Q: The target is a peptidase inhibitor family I36 protein from Streptomyces: MTENHGRSRRTWVRGMVAVATGFSAALTMASTAGAATHSAGTAAKVAASCPYEYFCAYPGRNFTGTPILMYRCVEREIPWTSVGSWINNQTPGTSAQFRSSDHVTRWRDGGAYSWDTDADWSWVYWVKPC

The starting antibody Fv, numbered sequentially along each of its heavy (HC) and light (LC) chains, is: VH: QVQLQESGPGLVKPSETLSLTCTVSGFSVSFLNLHWVRQAPGKGLEWLGVINYGGYIFYNTPFTSRLTISVDTSKNQFSLKLSSVTAADTAVYYCARELSNALDHWGQGTLVTVSS VL: EIVLTQSPDFQSVTPKEKVTITCRASQSLSSKLHWYQQKPDQSPKLLIKHASTLESGIPSRFSGSGSGTDFTLTINSLEAEDAATYYCQQSFVSPMTFGQGTKLEIK

The predicted pose of the binder on its target:
């Protein structure tokens, strides 16, 4: 889906700047909800792209692109309007709020652990991860 | 093009470990969410768990103590082990790929019978 | 966990008639609800994703509708090859769950 609808005031440049500082390969914690564990196969995954206790927003589908990693329960700007993706890998039951430009929550995810491989960011200006 | 195929022993004794491998082609196990689902004879579909992008694994609640899902990226395979099986674990086991939040490709399924 | 309840459990249907199968969720799913067809001795096949999006290669006689808690699969002009069991499935939150299934037979 190409996003050029009239509600977008965001630019691609802002998204790239915000995401660059948030990702860390240092977090390898296993989720306690539903017994989430790292794969024990022949090779460790490079780095977990969405660490435990985080909500992660991606500019591309299927968790592609450099994500915005959200640890603290504070509202964060989503700087892109494309179809992207997200992972809610927060503590069990923690539900994220998806907000329009007026900061009104229009949708909540189902809580951790959940994800969307094809998220419509065109109307989402803000995410508060709890 | 996209294909998933389950393999493993069709007969397992009670209290032993059921072990299955899903071999995939047409995509990489490293980049998509991969699921195990089972179906007891004459019954509905039961979700067992997922290994997601990034290597995180989530097991359905009844299976958390007995189920292990793992991936072997060099062989483009992912595997299921279910310990301490009983007759209730007799089922057809499917592996499946997730794309766009839906399970768009499934293996053919393999029947595993738990019997003395 | 989210319980999906399908209606009916079983239906015997005359070819070319319209068939409606419902799926009710124990909590709101938005549109994170998918439909699968399973013919005897076959693996499930994705028909409809995100409540209403027809999967590539699926005949246009299949359609889906609904959001929130109430979802419907419709087969507009039933063909003999549509005899199968149909399942709804939610991807809103883990654990993923399926409805109990609806079996369609041809008279």
């Amino acid at each position: 889906m190409t996003e050029n609808h009239g509600r977008s005031r965001r630019t691609w440049v802002r998204g790239m700047v915000a995401v660059a500082t948030g990702f860390s390969a240092a977090l390898t914690m296993a989720s306690t909800a539903g017994a989430a564990t790292h794969s024990a196969g022949t090779a460790a995954k490079v780095a977990a792209s969405c660490p435990y206790e985080y909500f992660c927003a991606y500019p591309g589908r299927n968790f592609t692109g450099t994500p915005i990693l959200m640890y603290r329960c504070v509202e964060r700007e989503i700087p892109w309007t494309s179809v992207g993706s997200w992972i809610n890998n927060q503590t069990p039951g923690t539900s994220a709020q998806f907000r329009s430009s007026d900061h009104v929550t229009r949708w909540r995810d189902g809580g951790a652990y959940s994800w969307d491989t094809d998220a419509d960011w065109s109307w989402v200006y803000w995410v508060k991860p709890c | 093009q996209v294909q998933l195929q389950e393999s493993g022993p069709g007969l397992v004794k009670p209290s032993e470990t059921l072990s299955l491998t899903c071999t995939v082609s047409g995509f990489s196990v490293s980049f998509l969410n991969l699921h195990w689902v089972r179906q007891a004879p004459g019954k509905g579909l039961e979700w067992l768990g997922v290994i997601n992008y990034g290597g995180y694994i989530f097991y359905n609640t009844p299976f958390t103590s007995r189920l292990t899902i793992s991936v072997d990226t060099s062989k483009n395979q992912f595997s299921l082990k279910l310990s301490s099986v009983t007759a209730a674990d007799t089922a057809v086991y499917y592996c499946a790929r997730e794309l766009s939040n839906a399970l768009d490709h499934w293996g053919q399924g393999t029947l595993v019978t738990v019997s003395s | 966990e989210i319980v999906l309840t399908q209606s009916p459990d079983f239906q015997s249907v005359t070819p070319k008639e319209k068939v409606t199968i419902t799926c009710r969720a124990s909590q709101s799913l938005s549109s994170k609800l998918h439909w699968y067809q399973q013919k005897p001795d076959q693996s499930p096949k994705l028909l409809i994703k995100h409540a209403s999006t027809l999967e590539s290669g699926i005949p246009s006689r299949f359609s889906g509708s609904g959001s929130g808690t109430d979802f419907t699969l419709t087969i507009n002009s039933l063909e003999a090859e549509d005899a199968a069991t149909y399942y709804c499935q939610q991807s809103f939150v883990s654990p993923m769950t399926f409805g109990q299934g609806t079996k369609l037979e041809i008279k």

A: All structures and binding changes here are computed predictions, not laboratory measurements.

Q: LC V93 rests against target G110 and S114. Is LC V93D deleterious to binding?

A: Yes, it is predicted to be severely deleterious. No reliable pose emerges, perhaps because a carboxylate is costly to bury there. The starting Fv remains the working design.

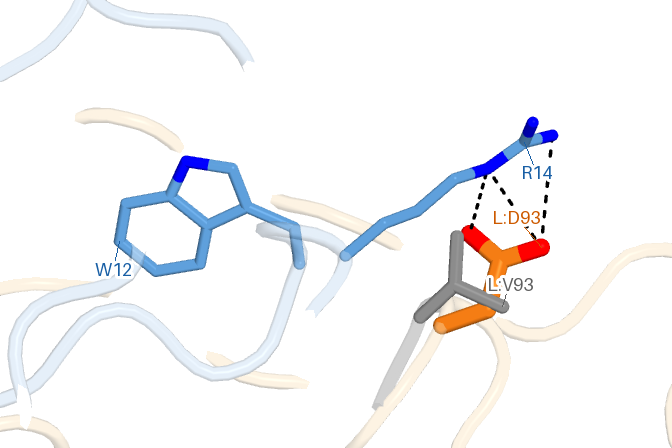
LC V93D near target W12 and R14, with the old binder overlaid on the new pose (old side chain gray, new orange, target blue). These views use one predicted model apiece and draw its polar contacts as dashes; the discussion ignores those that don't recur across predictions.

Q: HC Y56 contacts target C50 and P51, and HC F58 contacts Y113. Does HC Y56K with HC F58Y improve or worsen binding?

A: It greatly worsens predicted binding and leaves the pose uncertain. Both replacements add polarity, but their effects can't be separated.

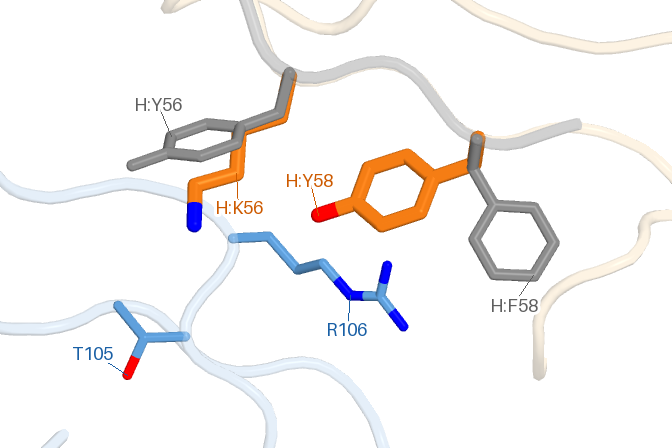
HC Y56K and HC F58Y near target T105 and R106, old binder overlaid.

Q: HC S30 only grazes target K45. Is HC S30V bad news?

A: No, the predicted news is neutral, and serine stays. Valine finds no steady contact, and changes elsewhere may cancel out: HC gains contacts with target N62 and W115, while LC loses some with W107 and S114.

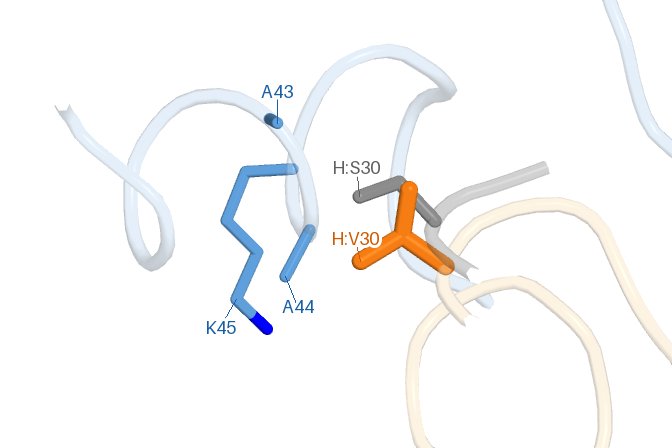
HC S30V beside target A43, A44 and K45.

Q: HC S100 hydrogen-bonds to target T117 and D118, and LC K32 forms a salt bridge with D116. Would HC S100T with LC K32Y compromise the hold?

A: Very likely: this mutant fares far worse, with no dependable pose. Tyrosine cannot keep the salt bridge, though threonine's extra methyl may also matter.

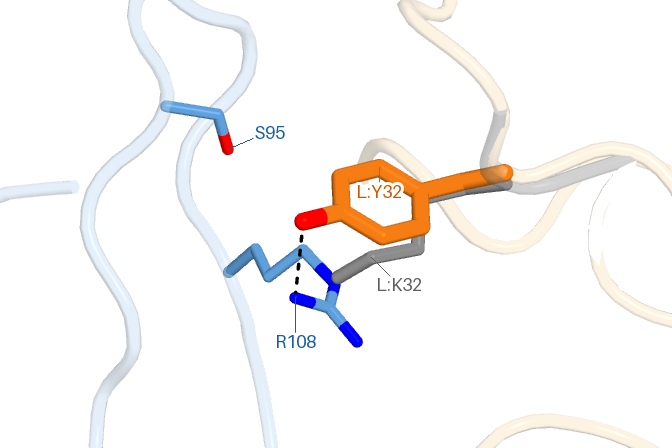
LC K32Y near target S95 and R108, old binder overlaid.

Q: HC V50 sits against target W115. Is HC V50M deleterious?

A: Yes, predicted binding falls. The pose is uncertain, so crowding of the tryptophan by the longer methionine is only a guess.

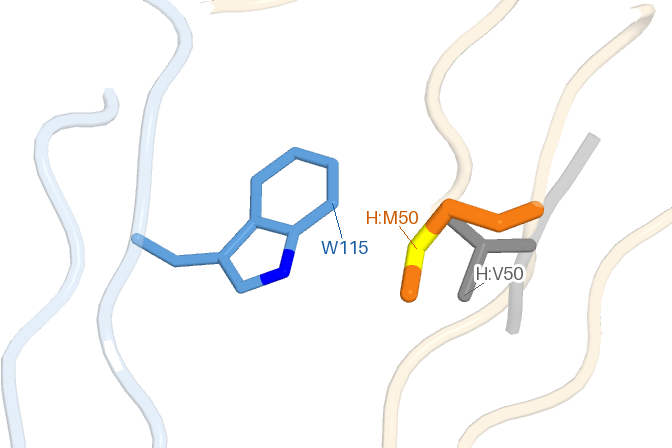
HC V50M beside target W115.

Q: LC F92 lies against target W107, D109 and G110. Can you tell me whether LC F92R improves or worsens binding?

A: It worsens modelled binding sharply, and no convincing pose forms. Despite the nearby aspartate, this patch seems to prefer a nonpolar ring to a flexible cation.

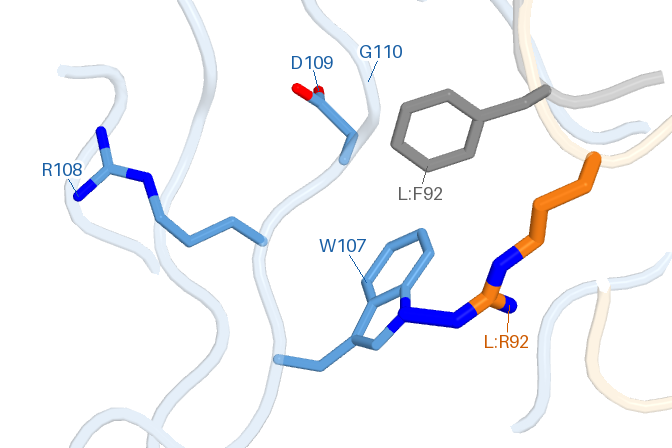
LC F92R beside target W107, R108, D109 and G110.

Q: Is HC Y56L bad news, given the tyrosine's contacts with target C50 and P51?

A: No, good news: predicted binding rises greatly, and this becomes the working design. The pose shifts and leucine meets I87 on a target strand, plausibly a better match for an aliphatic side chain. HC N33 gains a hydrogen bond to target N62, HC Y53 also reaches N62, and LC K32 meets W107.

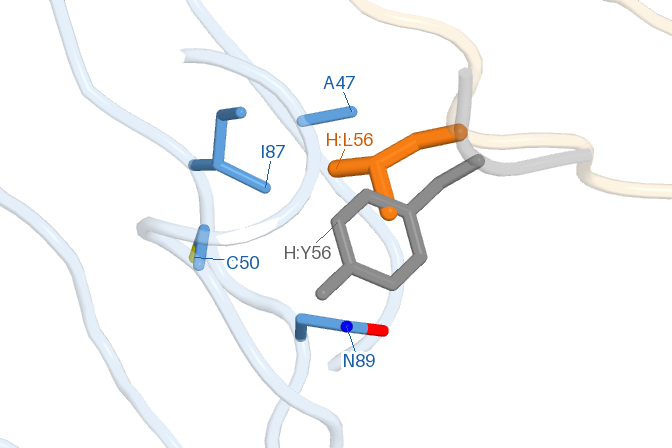
HC Y56L near target A47, C50, I87 and N89, old binder overlaid.

Q: Would HC V50K, replacing the valine against target W115, compromise the hold?

A: Yes, probably severely, so valine stays. No trustworthy pose emerges. Like methionine, lysine may be too long, and it adds a charge.

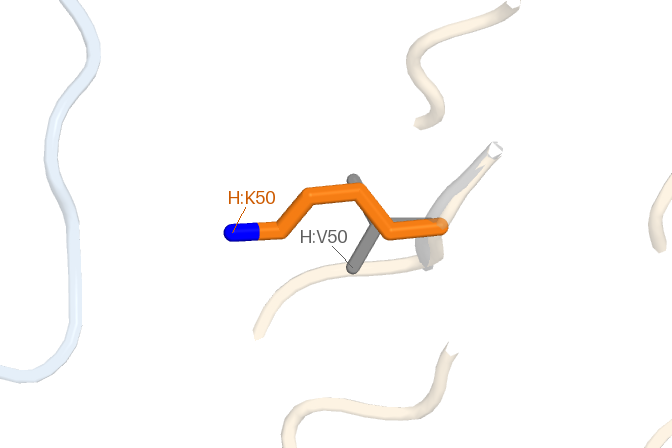
HC V50K, old binder overlaid, with no target residue close enough to draw.

Q: HC Y53 now touches target N62, F63 and T64. Is HC Y53I deleterious?

A: No, it is predicted to be advantageous, and it joins the working design. In a shifted pose, isoleucine contacts target F63, while HC N33 loses its bond to N62. A compact hydrophobe may suit F63, but the contacts alone don't explain the gain.

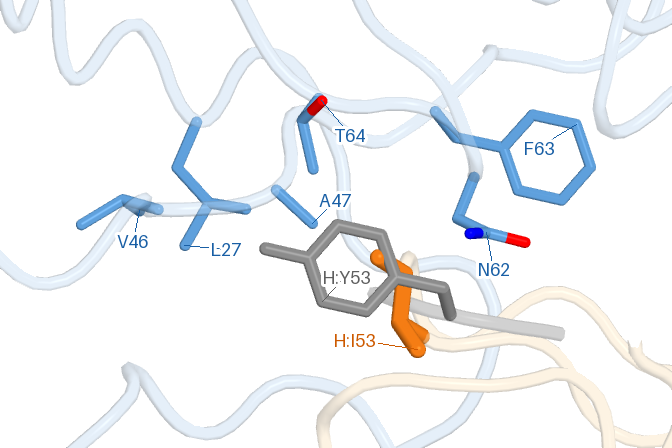
HC Y53I among target L27, V46, A47, N62, F63 and T64.

Q: LC S94 touches target Y113 and shares a backbone hydrogen bond with it. Does LC S94G improve or worsen binding?

A: It worsens predicted binding. The backbone bond survives a pose shift, but the packing goes, and LC F92 leaves target W107. Glycine may make the loop too flexible.

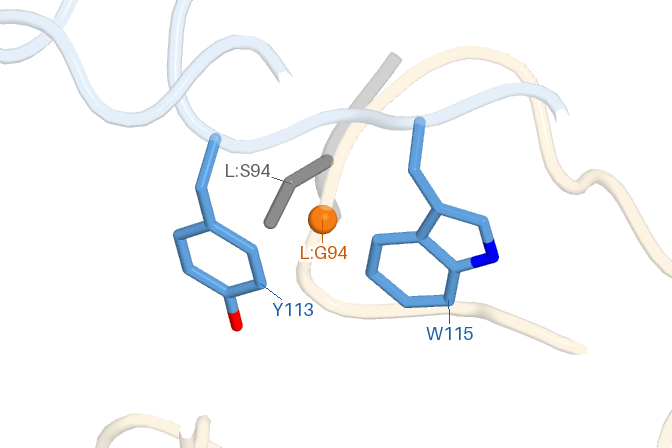
LC S94G beside target Y113 and W115.

Q: HC L32 contacts target N62, and LC S91 brushes W115. Is HC L32S with LC S91A bad news?

A: Yes, computed binding suffers. Neither new residue keeps a steady target contact, and either loss could be responsible.

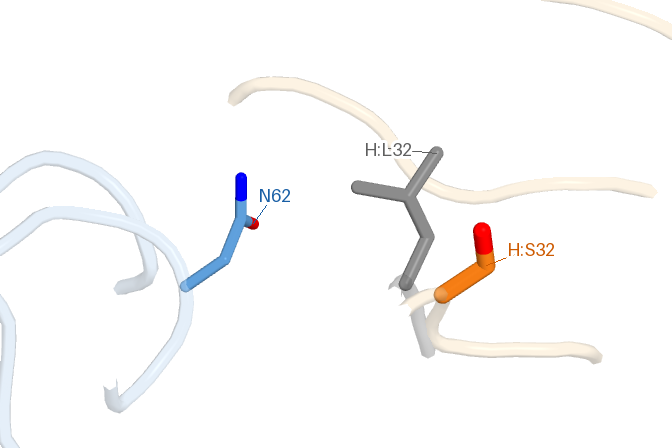
HC L32S beside target N62.

Q: HC E98 hydrogen-bonds to target W115 and leans on both it and T117. Would HC E98V compromise the hold?

A: Yes, the modelled hold is far weaker. The pose moves, valine makes no lasting contact, and LC K32 slips off target W107. Losing the partner for W115's ring NH is a likely cause.

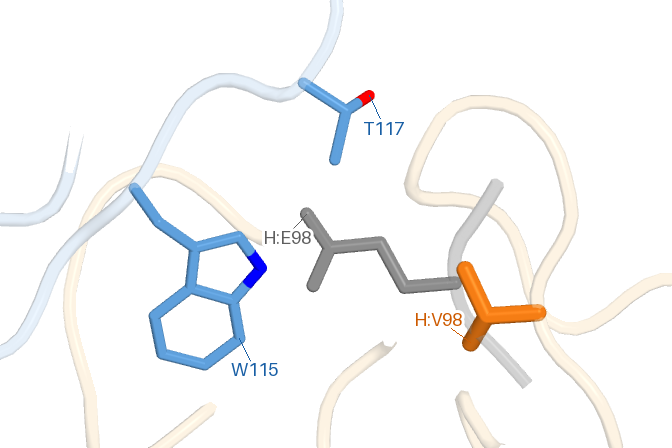
HC E98V beside target W115 and T117.

Q: Is LC V93I deleterious, where valine touches target G110 and S114?

A: No, it looks neutral in the prediction, and valine stays. Isoleucine touches target G110 and G111 in a shifted pose, while HC F58 loses N89. The site apparently tolerates extra nonpolar bulk better than charge.

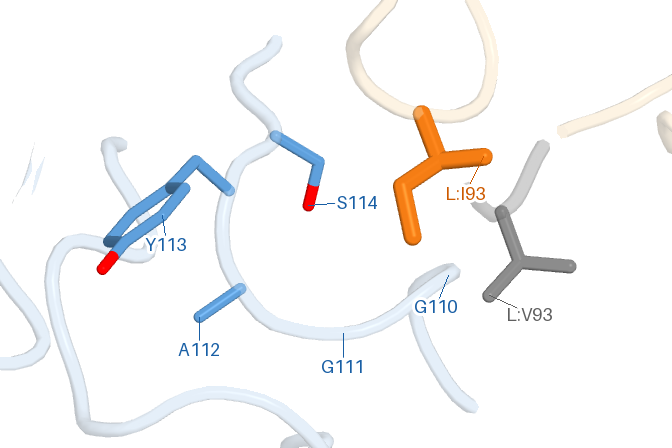
LC V93I beside target G110 through S114.

Q: HC I53 contacts target F63, while HC F58 spans N89, Y113 and W115. Does HC I53L with HC F58M improve or worsen binding?

A: It greatly worsens predicted binding. Leucine merely skims target N62 and F63, and methionine keeps only Y113. The shifted pose adds contacts with target N62, C50 and W115, but HC L56 leaves I87 and HC N101 loses hydrogen bonds to D116 and T117. Either change of shape could be the cause.

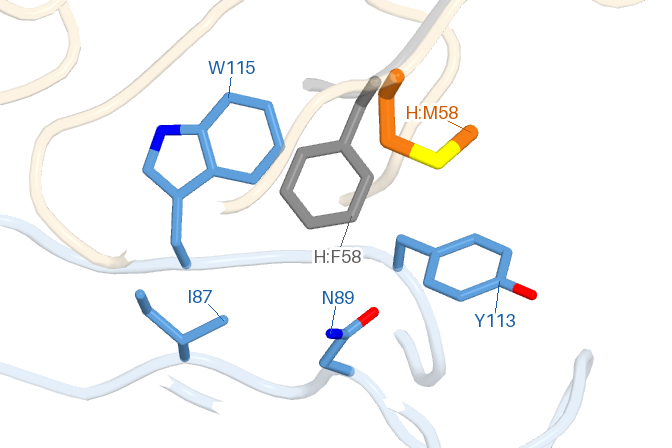
HC F58M beside target I87, N89, Y113 and W115.

Q: HC I51 has no steady target contact, and LC F92 covers target W107, D109 and G110. Is HC I51V with LC F92S bad news?

A: Yes, expected binding suffers badly. Valine likewise stays out of contact, and serine just grazes target G110 and S114. As the pose shifts, LC K32 trades packing against W107 for D116. The missing ring is a plausible cause, though this mutant doesn't isolate it.

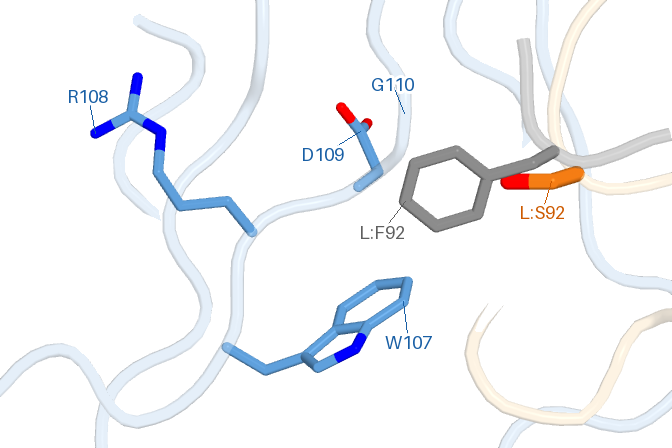
LC F92S beside target W107, R108, D109 and G110.

Q: HC N52 hardly reaches target F63 and I87, and LC M96 contacts W115. Would HC N52L with LC M96W compromise the hold?

A: Unlikely; the predicted hold tightens, and both enter the working design. Leucine nestles against target F63, I87 and W115, and tryptophan keeps the W115 contact, though LC V93 loses S114 as the pose shifts. Fuller hydrophobic packing probably helps, but neither replacement can take sole credit.

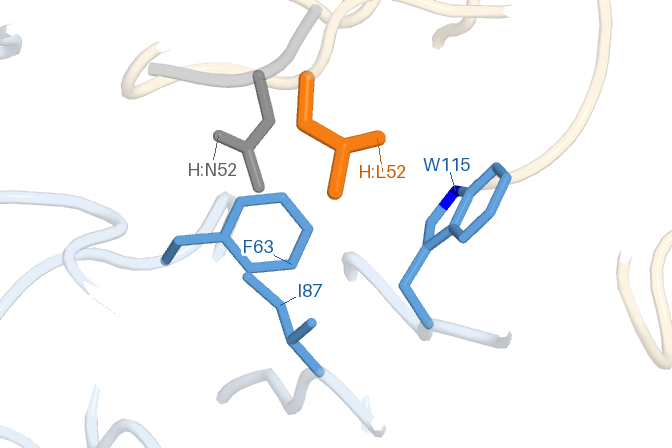
HC N52L beside target F63, I87 and W115.

Q: HC H35 lightly touches target W115, and LC F92 still covers W107, D109 and G110. Is HC H35I with LC F92Q deleterious?

A: Yes, it is predicted to be deleterious. Isoleucine presses against target W115, but glutamine keeps only W107. The shifted pose adds HC contacts with target N62, N89 and W115, while the hydrogen bonds from HC E98 to W115 and LC S30 to W107 disappear. Those losses may outweigh the gains.

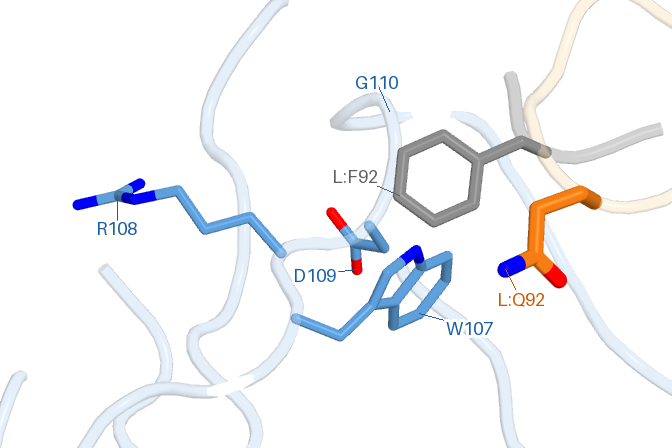
LC F92Q beside target W107, R108, D109 and G110.

Q: Which design comes out best overall?

A: The one carrying HC N52L, HC Y53I, HC Y56L and LC M96W. It has a confidently modelled interface and is predicted to bind far better than the start: VH: QVQLQESGPGLVKPSETLSLTCTVSGFSVSFLNLHWVRQAPGKGLEWLGVILIGGLIFYNTPFTSRLTISVDTSKNQFSLKLSSVTAADTAVYYCARELSNALDHWGQGTLVTVSS VL: EIVLTQSPDFQSVTPKEKVTITCRASQSLSSKLHWYQQKPDQSPKLLIKHASTLESGIPSRFSGSGSGTDFTLTINSLEAEDAATYYCQQSFVSPWTFGQGTKLEIK

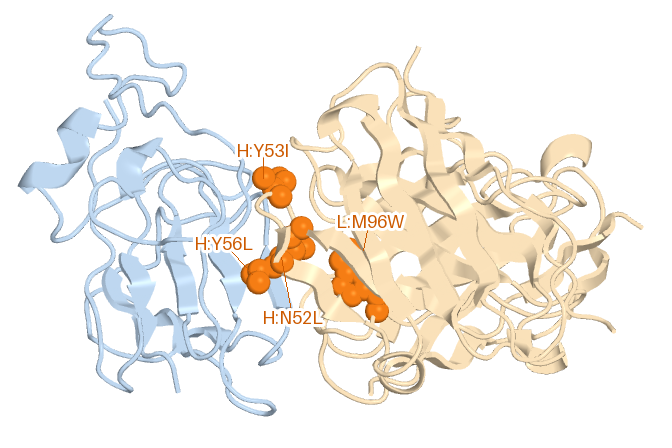
The final complex, target pale blue and binder pale orange, with side chains that differ from the start as orange spheres.

Q: What does this target want from a binder?

A: The predictions favor nonpolar packing around target F63, I87 and W115: leucine at HC 52 and 56, isoleucine at HC 53, a small valine at HC 50, and aromatic rings at HC 58 and LC 96. Some of these preferences rest only on paired replacements. LC F92 suits target W107 and the neighboring loop, with valine or isoleucine at LC 93.

They also favor keeping the polar links: HC E98 to target W115, HC S100 and HC N101 to D116 through D118, LC K32 to D116, LC S30 to W107, and LC S94 to the Y113 backbone. They disfavor long side chains at HC 50, polar ones at LC 92, aspartate at LC 93, glycine at LC 94 and valine at HC 98.